Engineer: Which surface does this minibinder cover on its target, an ABM domain-containing protein from Alphaproteobacteria?

The target sequence is MTVARHYVMHAKDADGAALDNALRAIADAVRPLPGCEGVEMLRDLANERRFIFIERWTDVDAHKAAGALLDKSVIKAMMAALDGPPEGAYLDYLLR

The starting binder is MLTREEKIERVKRKIESIKRRLRSWIRFKASIPNKNKSYDITATVIANTIKELKEAKEELARLQ

Predicted starting complex, target first:
Amino acid sequence: MTVARHYVMHAKDADGAALDNALRAIADAVRPLPGCEGVEMLRDLANERRFIFIERWTDVDAHKAAGALLDKSVIKAMMAALDGPPEGAYLDYLLR
Amino acid sequence: MLTREEKIERVKRKIESIKRRLRSWIRFKASIPNKNKSYDITATVIANTIKELKEAKEELARLQ
Repeated sequence: MTVARHYVMHAKDADGAALDNALRAIADAVRPLPGCEGVEMLRDLANERRFIFIERWTDVDAHKAAGALLDKSVIKAMMAALDGPPEGAYLDYLLR
Repeated sequence: MLTREEKIERVKRKIESIKRRLRSWIRFKASIPNKNKSYDITATVIANTIKELKEAKEELARLQ
């Protein structure tokens, strides 16, 4: 059953451009990985520095396995753009 | 164009923002297992944030 890996992130820069670019690079790297069913990237309409990044996976193990396949440079670029640590969770889809 | 006083206030706000980020990253690193890929990356973020803080304090000193 599909699980969501859900992240809340805040951009260090007021316009969010560096985080936006870094998240797009992560989405491109994640999308083809085994078990990935897609990604969504959203920006809070009331706070342009607040981003939601959602990855859909066949299960939690697929997401954990994918972490070993991601290049450190892509993760480093994302973390360098953050105003603080990302907040992540695994979520079930109760209604789609 | 910003006045000298406006530039000082902007840099003071930047310093407080950097301090808050630094505290958040230090807490986050303490929660990460050593073997996690994020541990070393977070350590690098902390070191760079300390450098940013030093540079902002130097900027403030030049304005005062």

Analyst: It covers a helical stretch of the target from Gly67 to Ala80, the following loop from Leu82 to Pro86, and Lys12 in another loop. The binder faces this surface with two helices and the loop between them. All structures and binding outcomes here are computed predictions, not measurements.

Engineer: What happens with R20G+R21D+V45R?

Analyst: This mutant is a far poorer predicted binder. Originally, Arg20 and Arg21 on the binder's first helix form salt bridges with the target's Asp83, while Val45 on the second helix rests against the target's Met79. The swaps remove both positive partners of Asp83 and put a charge where a nonpolar contact was. Any of that could matter, but the mutant has no reliable modelled placement, and the swaps cannot be judged separately.

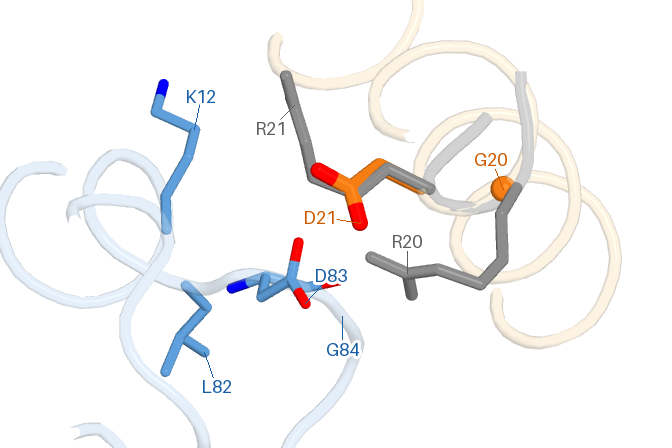
R21D and R20G are laid onto the earlier pose near Lys12, Leu82, Asp83 and Gly84, with old side chains gray, new ones orange and target residues blue. Only one of the repeated predictions is pictured each time, with dashes for its possible hydrogen bonds; the text follows the consensus of the predictions, so the two can differ.

Engineer: What about K37E, in the binder's loop?

Analyst: Predicted binding is essentially unchanged, so the starting design stays. Lys37 hydrogen-bonds to the target's backbone at Gly67 and Leu70 and lies against its Lys72. Glu37 keeps only the Lys72 contact. Perhaps those hydrogen bonds are worth little, or having an opposite charge near Lys72 offsets their loss.

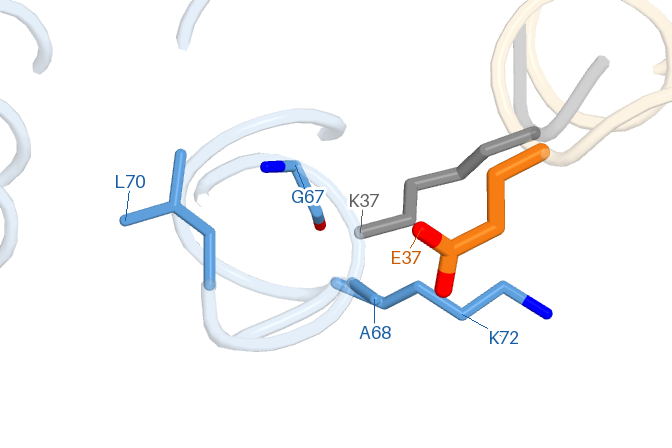
K37E is shown with the target's Gly67, Ala68, Leu70 and Lys72.

Engineer: And E52R, on the second helix?

Analyst: It is predicted to impair binding. Glu52 forms a salt bridge with the target's Lys12, whereas Arg52 finds no lasting partner. The binder's Arg21 also leaves Lys12, and its Phe28 gains contacts with the target's Met79 and Pro86. The lost charge pair is the likely cost, and the swap is dropped.

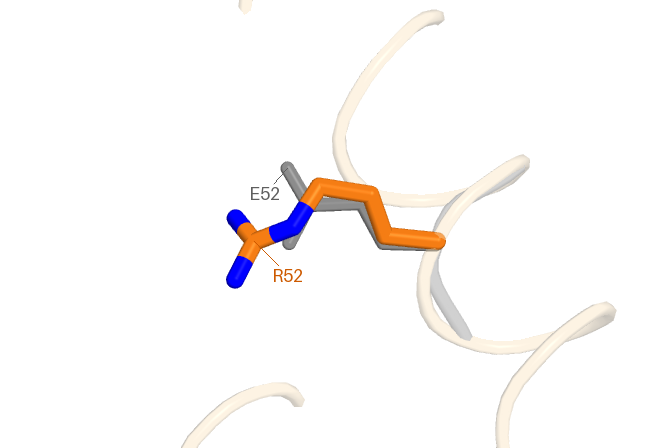
E52R is shown with the old binder laid onto the new pose and no target residue close enough to draw.

Engineer: How does R20F+F28I fare?

Analyst: It brings a large predicted loss. Phenylalanine at binder position 20 cannot recreate arginine's salt bridge with the target's Asp83, and isoleucine lacks the flat ring that Phe28 sets against the target's Pro85. The mutant cannot be placed with confidence, so it is unclear which change matters more.

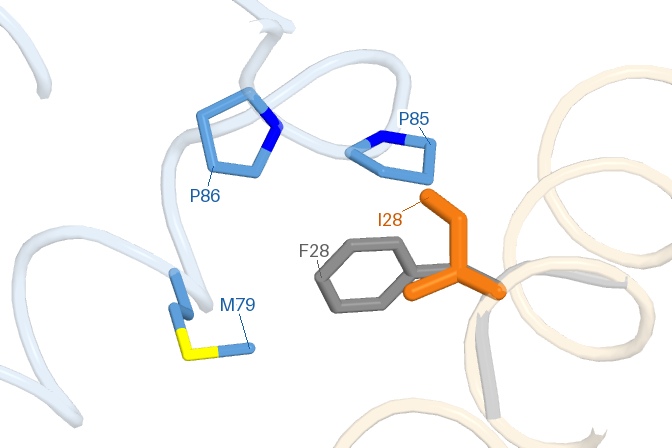
F28I is laid onto the earlier pose beside the target's Met79, Pro85 and Pro86.

Engineer: What does S17A+N48E do?

Analyst: It is predicted to improve binding and becomes the best design so far. On the second helix, Asn48 has no regular partner, but Glu48 forms a salt bridge with the target's Lys76, which the binder's Val45 now touches too. Position 17 makes no persistent contact as either serine or alanine, though alanine may stabilize the first helix. The new charge pair is a plausible explanation, but neither swap appears alone. Both carry forward.

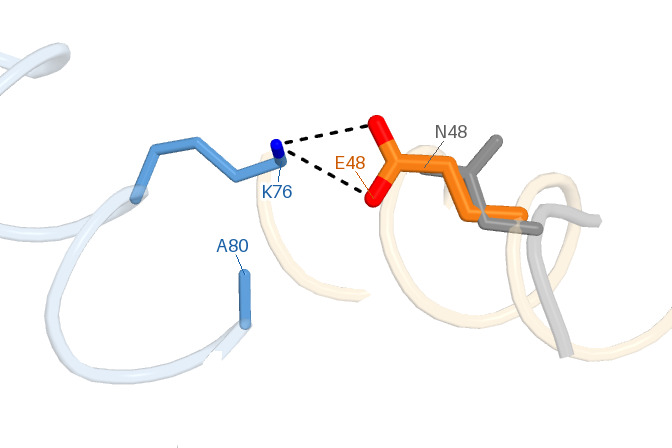
N48E is shown with the target's Lys76 and Ala80.

Engineer: On that background, what about F28N+S38D?

Analyst: This is a poorer predicted binder than the best design so far. Asn28 still reaches the target's Pro85, but offers a small polar group in place of an aromatic face. Ser38, on the second helix, grazes the target's Met79, and Asp38 loses even that. The binder's Lys37 also gives up its backbone hydrogen bonds and its Lys72 contact. Polar groups may suit this nonpolar patch poorly, and neither swap is kept.

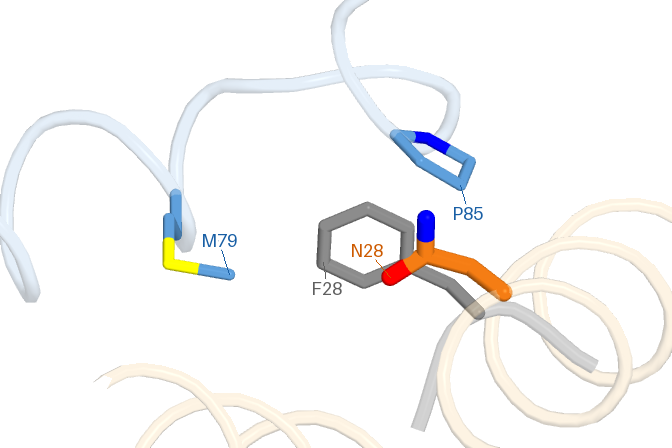
F28N is shown with the target's Met79 and Pro85.

Engineer: What comes of E52Y?

Analyst: The predicted loss is large. Tyr52 makes no lasting contact, so the salt bridge with the target's Lys12 disappears, and the binder's Arg21 again leaves that lysine. The binder's Lys37 trades a backbone hydrogen bond at Gly67 for one at Ala68. Both arginine and tyrosine remove the negative charge at position 52, which suggests that the charge is what counts.

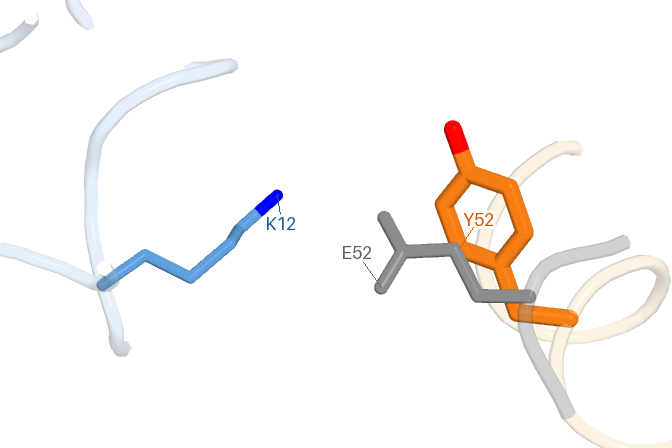
E52Y is shown with the target's Lys12.

Engineer: And F28K?

Analyst: It is predicted to impair binding severely. Phe28 lies against the target's Pro85, and with lysine there the binder has no dependable modelled position. This single swap shows how sensitive the site is. Aromatic rings stack well against proline, and a flexible, charged chain is probably a poor substitute.

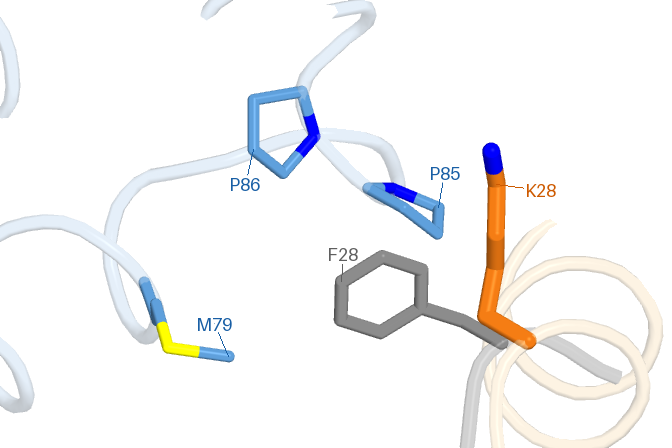
F28K is laid onto the earlier pose near the target's Met79, Pro85 and Pro86.

Engineer: How does T44V+E48K compare?

Analyst: It is a poorer predicted binder. On the second helix, Thr44 touches the target's Lys76 and Glu48 forms a salt bridge with it, but neither Val44 nor Lys48 stays in contact. The binder's Val45 also loses Lys76, and its Ile41 loses Lys72. This fits a preference for an acid near Lys76, although T44V may share the cost. Thr44 and Glu48 stay.

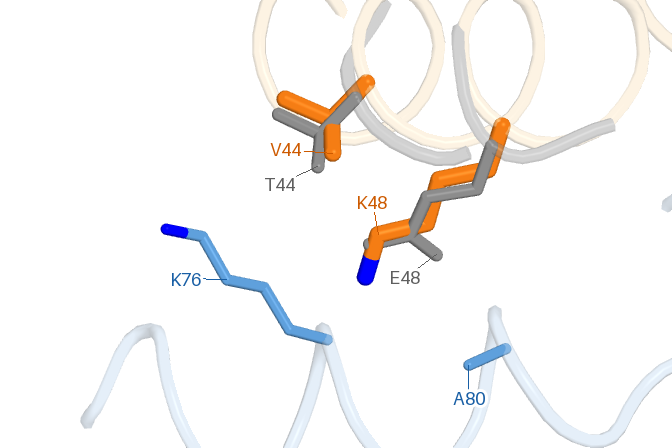
E48K and T44V are shown with the target's Lys76 and Ala80.

Engineer: What is the effect of V45I?

Analyst: It gives a predicted gain, making this the best design so far. Val45 touches the target's Lys76 and Met79, while Ile45 sits against Met79 and Ala80. The extra carbon probably lets it fill the space at the end of the target's helix more snugly while remaining nonpolar. Ile45 carries forward.

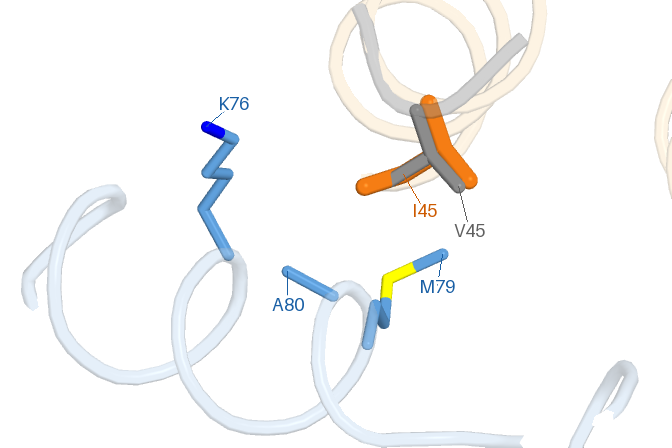
V45I is shown with the target's Lys76, Met79 and Ala80.

Engineer: What about W25L, on the first helix?

Analyst: That mutant is a far poorer predicted binder. Trp25 spans the target's Met79, Leu82, Gly84 and Pro85, bridging the helix and the following loop. With leucine, no trustworthy arrangement of the complex emerges. Being nonpolar appears insufficient here, presumably because leucine cannot cover the area that tryptophan's double ring does.

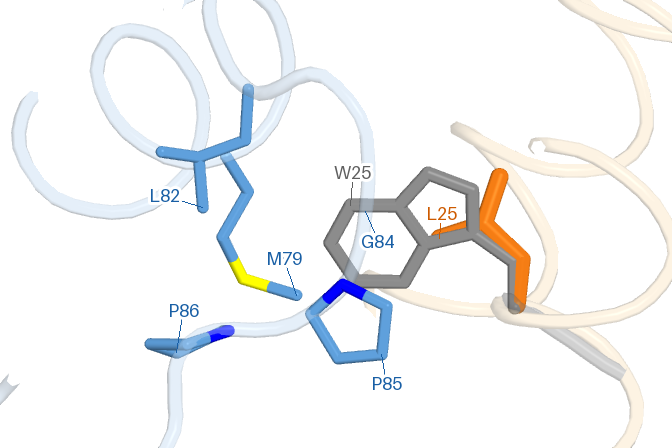
W25L is laid onto the earlier pose among the target's Met79, Leu82, Gly84, Pro85 and Pro86.

Engineer: How does F28L+K37E turn out?

Analyst: The pair is predicted to impair binding and is set aside. Leu28 keeps the contact with the target's Pro85. Glu37 gives up the backbone hydrogen bonds to Gly67 and Leu70 but forms a salt bridge with Lys72, and the binder's Thr44 touches Lys76. Since K37E alone makes little difference in the starting design, the missing aromatic ring is the likelier cause, though the background differs here.

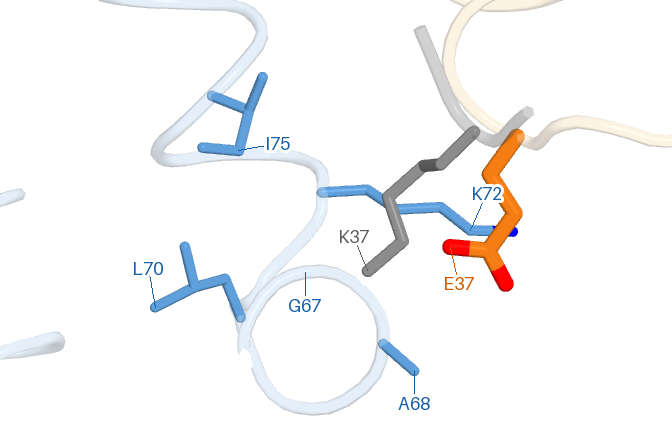
K37E is shown with the target's Gly67, Ala68, Leu70, Lys72 and Ile75.

Engineer: And S38Y?

Analyst: Predicted binding stays about level, so the swap is not kept. Ser38 only brushes the target's Met79, whereas Tyr38 lies against both Ile75 and Met79. Meanwhile, the binder's Arg21 loses its salt bridge with Asp83, and its Lys37 loses both backbone hydrogen bonds. The added packing and the lost polar contacts may cancel out.

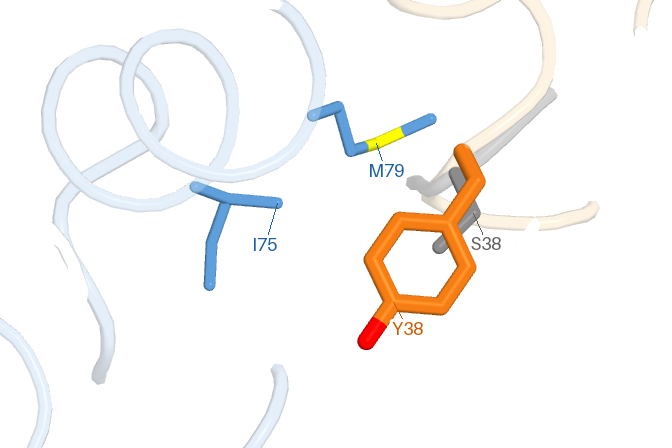
S38Y is shown with the target's Ile75 and Met79.

Engineer: What happens with F28M+K37A+I41V?

Analyst: There is a large predicted loss. Met28 still meets the target's Pro85, and Val41, on the second helix, reaches Lys72, Ile75, Lys76 and Met79 just as Ile41 does. Ala37 replaces lysine's contacts with a hydrogen bond between its own backbone and that of Gly67, and the binder's Asp40 gains a salt bridge with Lys72. These contacts do not explain so large a drop. Smaller side chains may fit less tightly, but no one swap can be blamed.

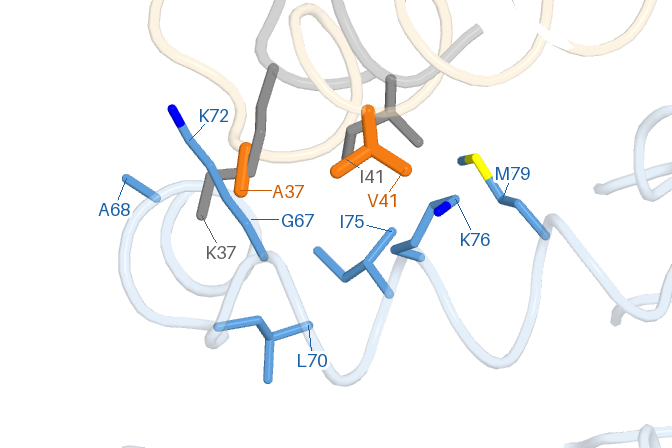
I41V and K37A are shown with the target's Gly67, Ala68, Leu70, Lys72, Ile75, Lys76 and Met79.

Engineer: What about I41D+T42V?

Analyst: This is a much poorer predicted binder. Asp41 holds none of isoleucine's contacts with the target's Lys72, Ile75, Lys76 and Met79. Val42 skims Met79 just as Thr42 does, and the binder's Lys37 loses its hold on Gly67, Leu70 and Lys72. The likely reading is that position 41 needs nonpolar bulk despite the nearby lysines, whose long carbon chains also offer a packing surface.

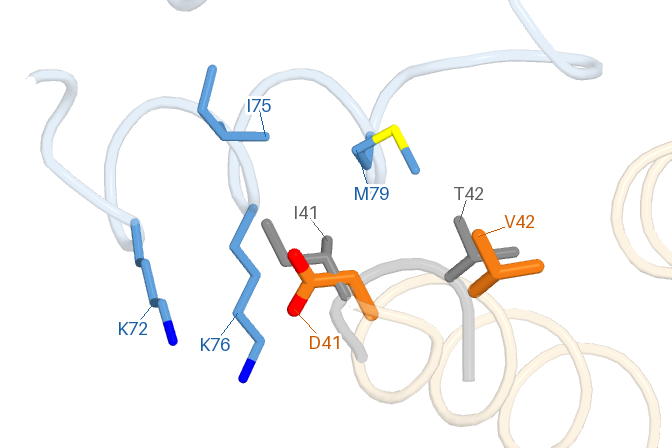
I41D and T42V are shown with the target's Lys72, Ile75, Lys76 and Met79.

Engineer: And V11T+K37E+T42I?

Analyst: It is a better predicted binder, and all three swaps are kept. Ile42 settles against the target's Met79, which Thr42 only skims, while the binder's Ile41 lets go of that methionine. Glu37 exchanges lysine's contacts for ones with Gly67 and Ala68, including a hydrogen bond to the Ala68 backbone. Position 11, on the first helix, has no regular target contact before or after. Better packing at Met79 is plausible, but the gain belongs to the combination.

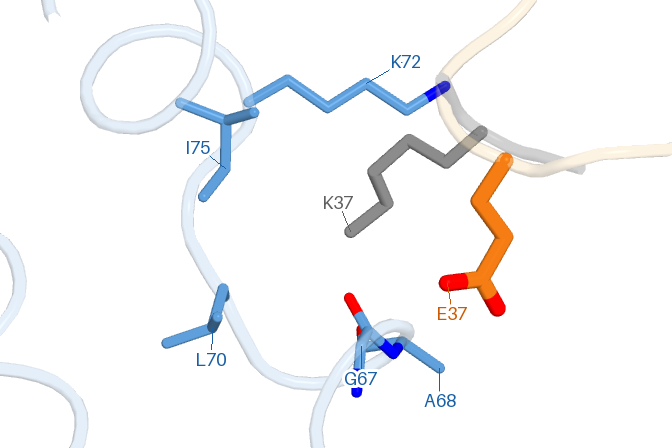
K37E is shown with the target's Gly67, Ala68, Leu70, Lys72 and Ile75.

Engineer: Which design comes out best overall?

Analyst: That one, carrying V11T+S17A+K37E+T42I+V45I+N48E. It is a far better predicted binder than the starting design, and its interface is modelled with confidence.

Its sequence is MLTREEKIERTKRKIEAIKRRLRSWIRFKASIPNKNESYDIIATIIAETIKELKEAKEELARLQ

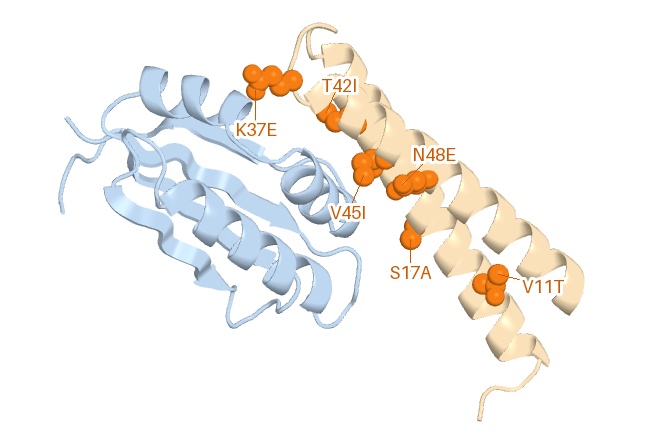
The whole final complex is shown with the target pale blue, the binder pale orange and side chains that differ from the start as orange spheres.

Engineer: So what does this target want from a binder?

Analyst: The predictions favor a nonpolar center with matched charges around it. On the binder's first helix, they favor large aromatics: Trp25 across the target's Met79 to Pro85 patch, and Phe28 against Pro85. On the second, they favor isoleucine at 41, 42 and 45, together covering the target's Lys72, Ile75, Lys76, Met79 and Ala80, with the evidence cleanest at 45.

Around that center, they favor acids at binder positions 48 and 52 for the target's Lys76 and Lys12. The binder's Arg21 pairs with Asp83, though its value is never isolated, and position 37 accepts lysine or glutamate. The predictions argue against shrinking Trp25, replacing the ring of Phe28, putting charges into the nonpolar center, or removing the acids that face the target's lysines.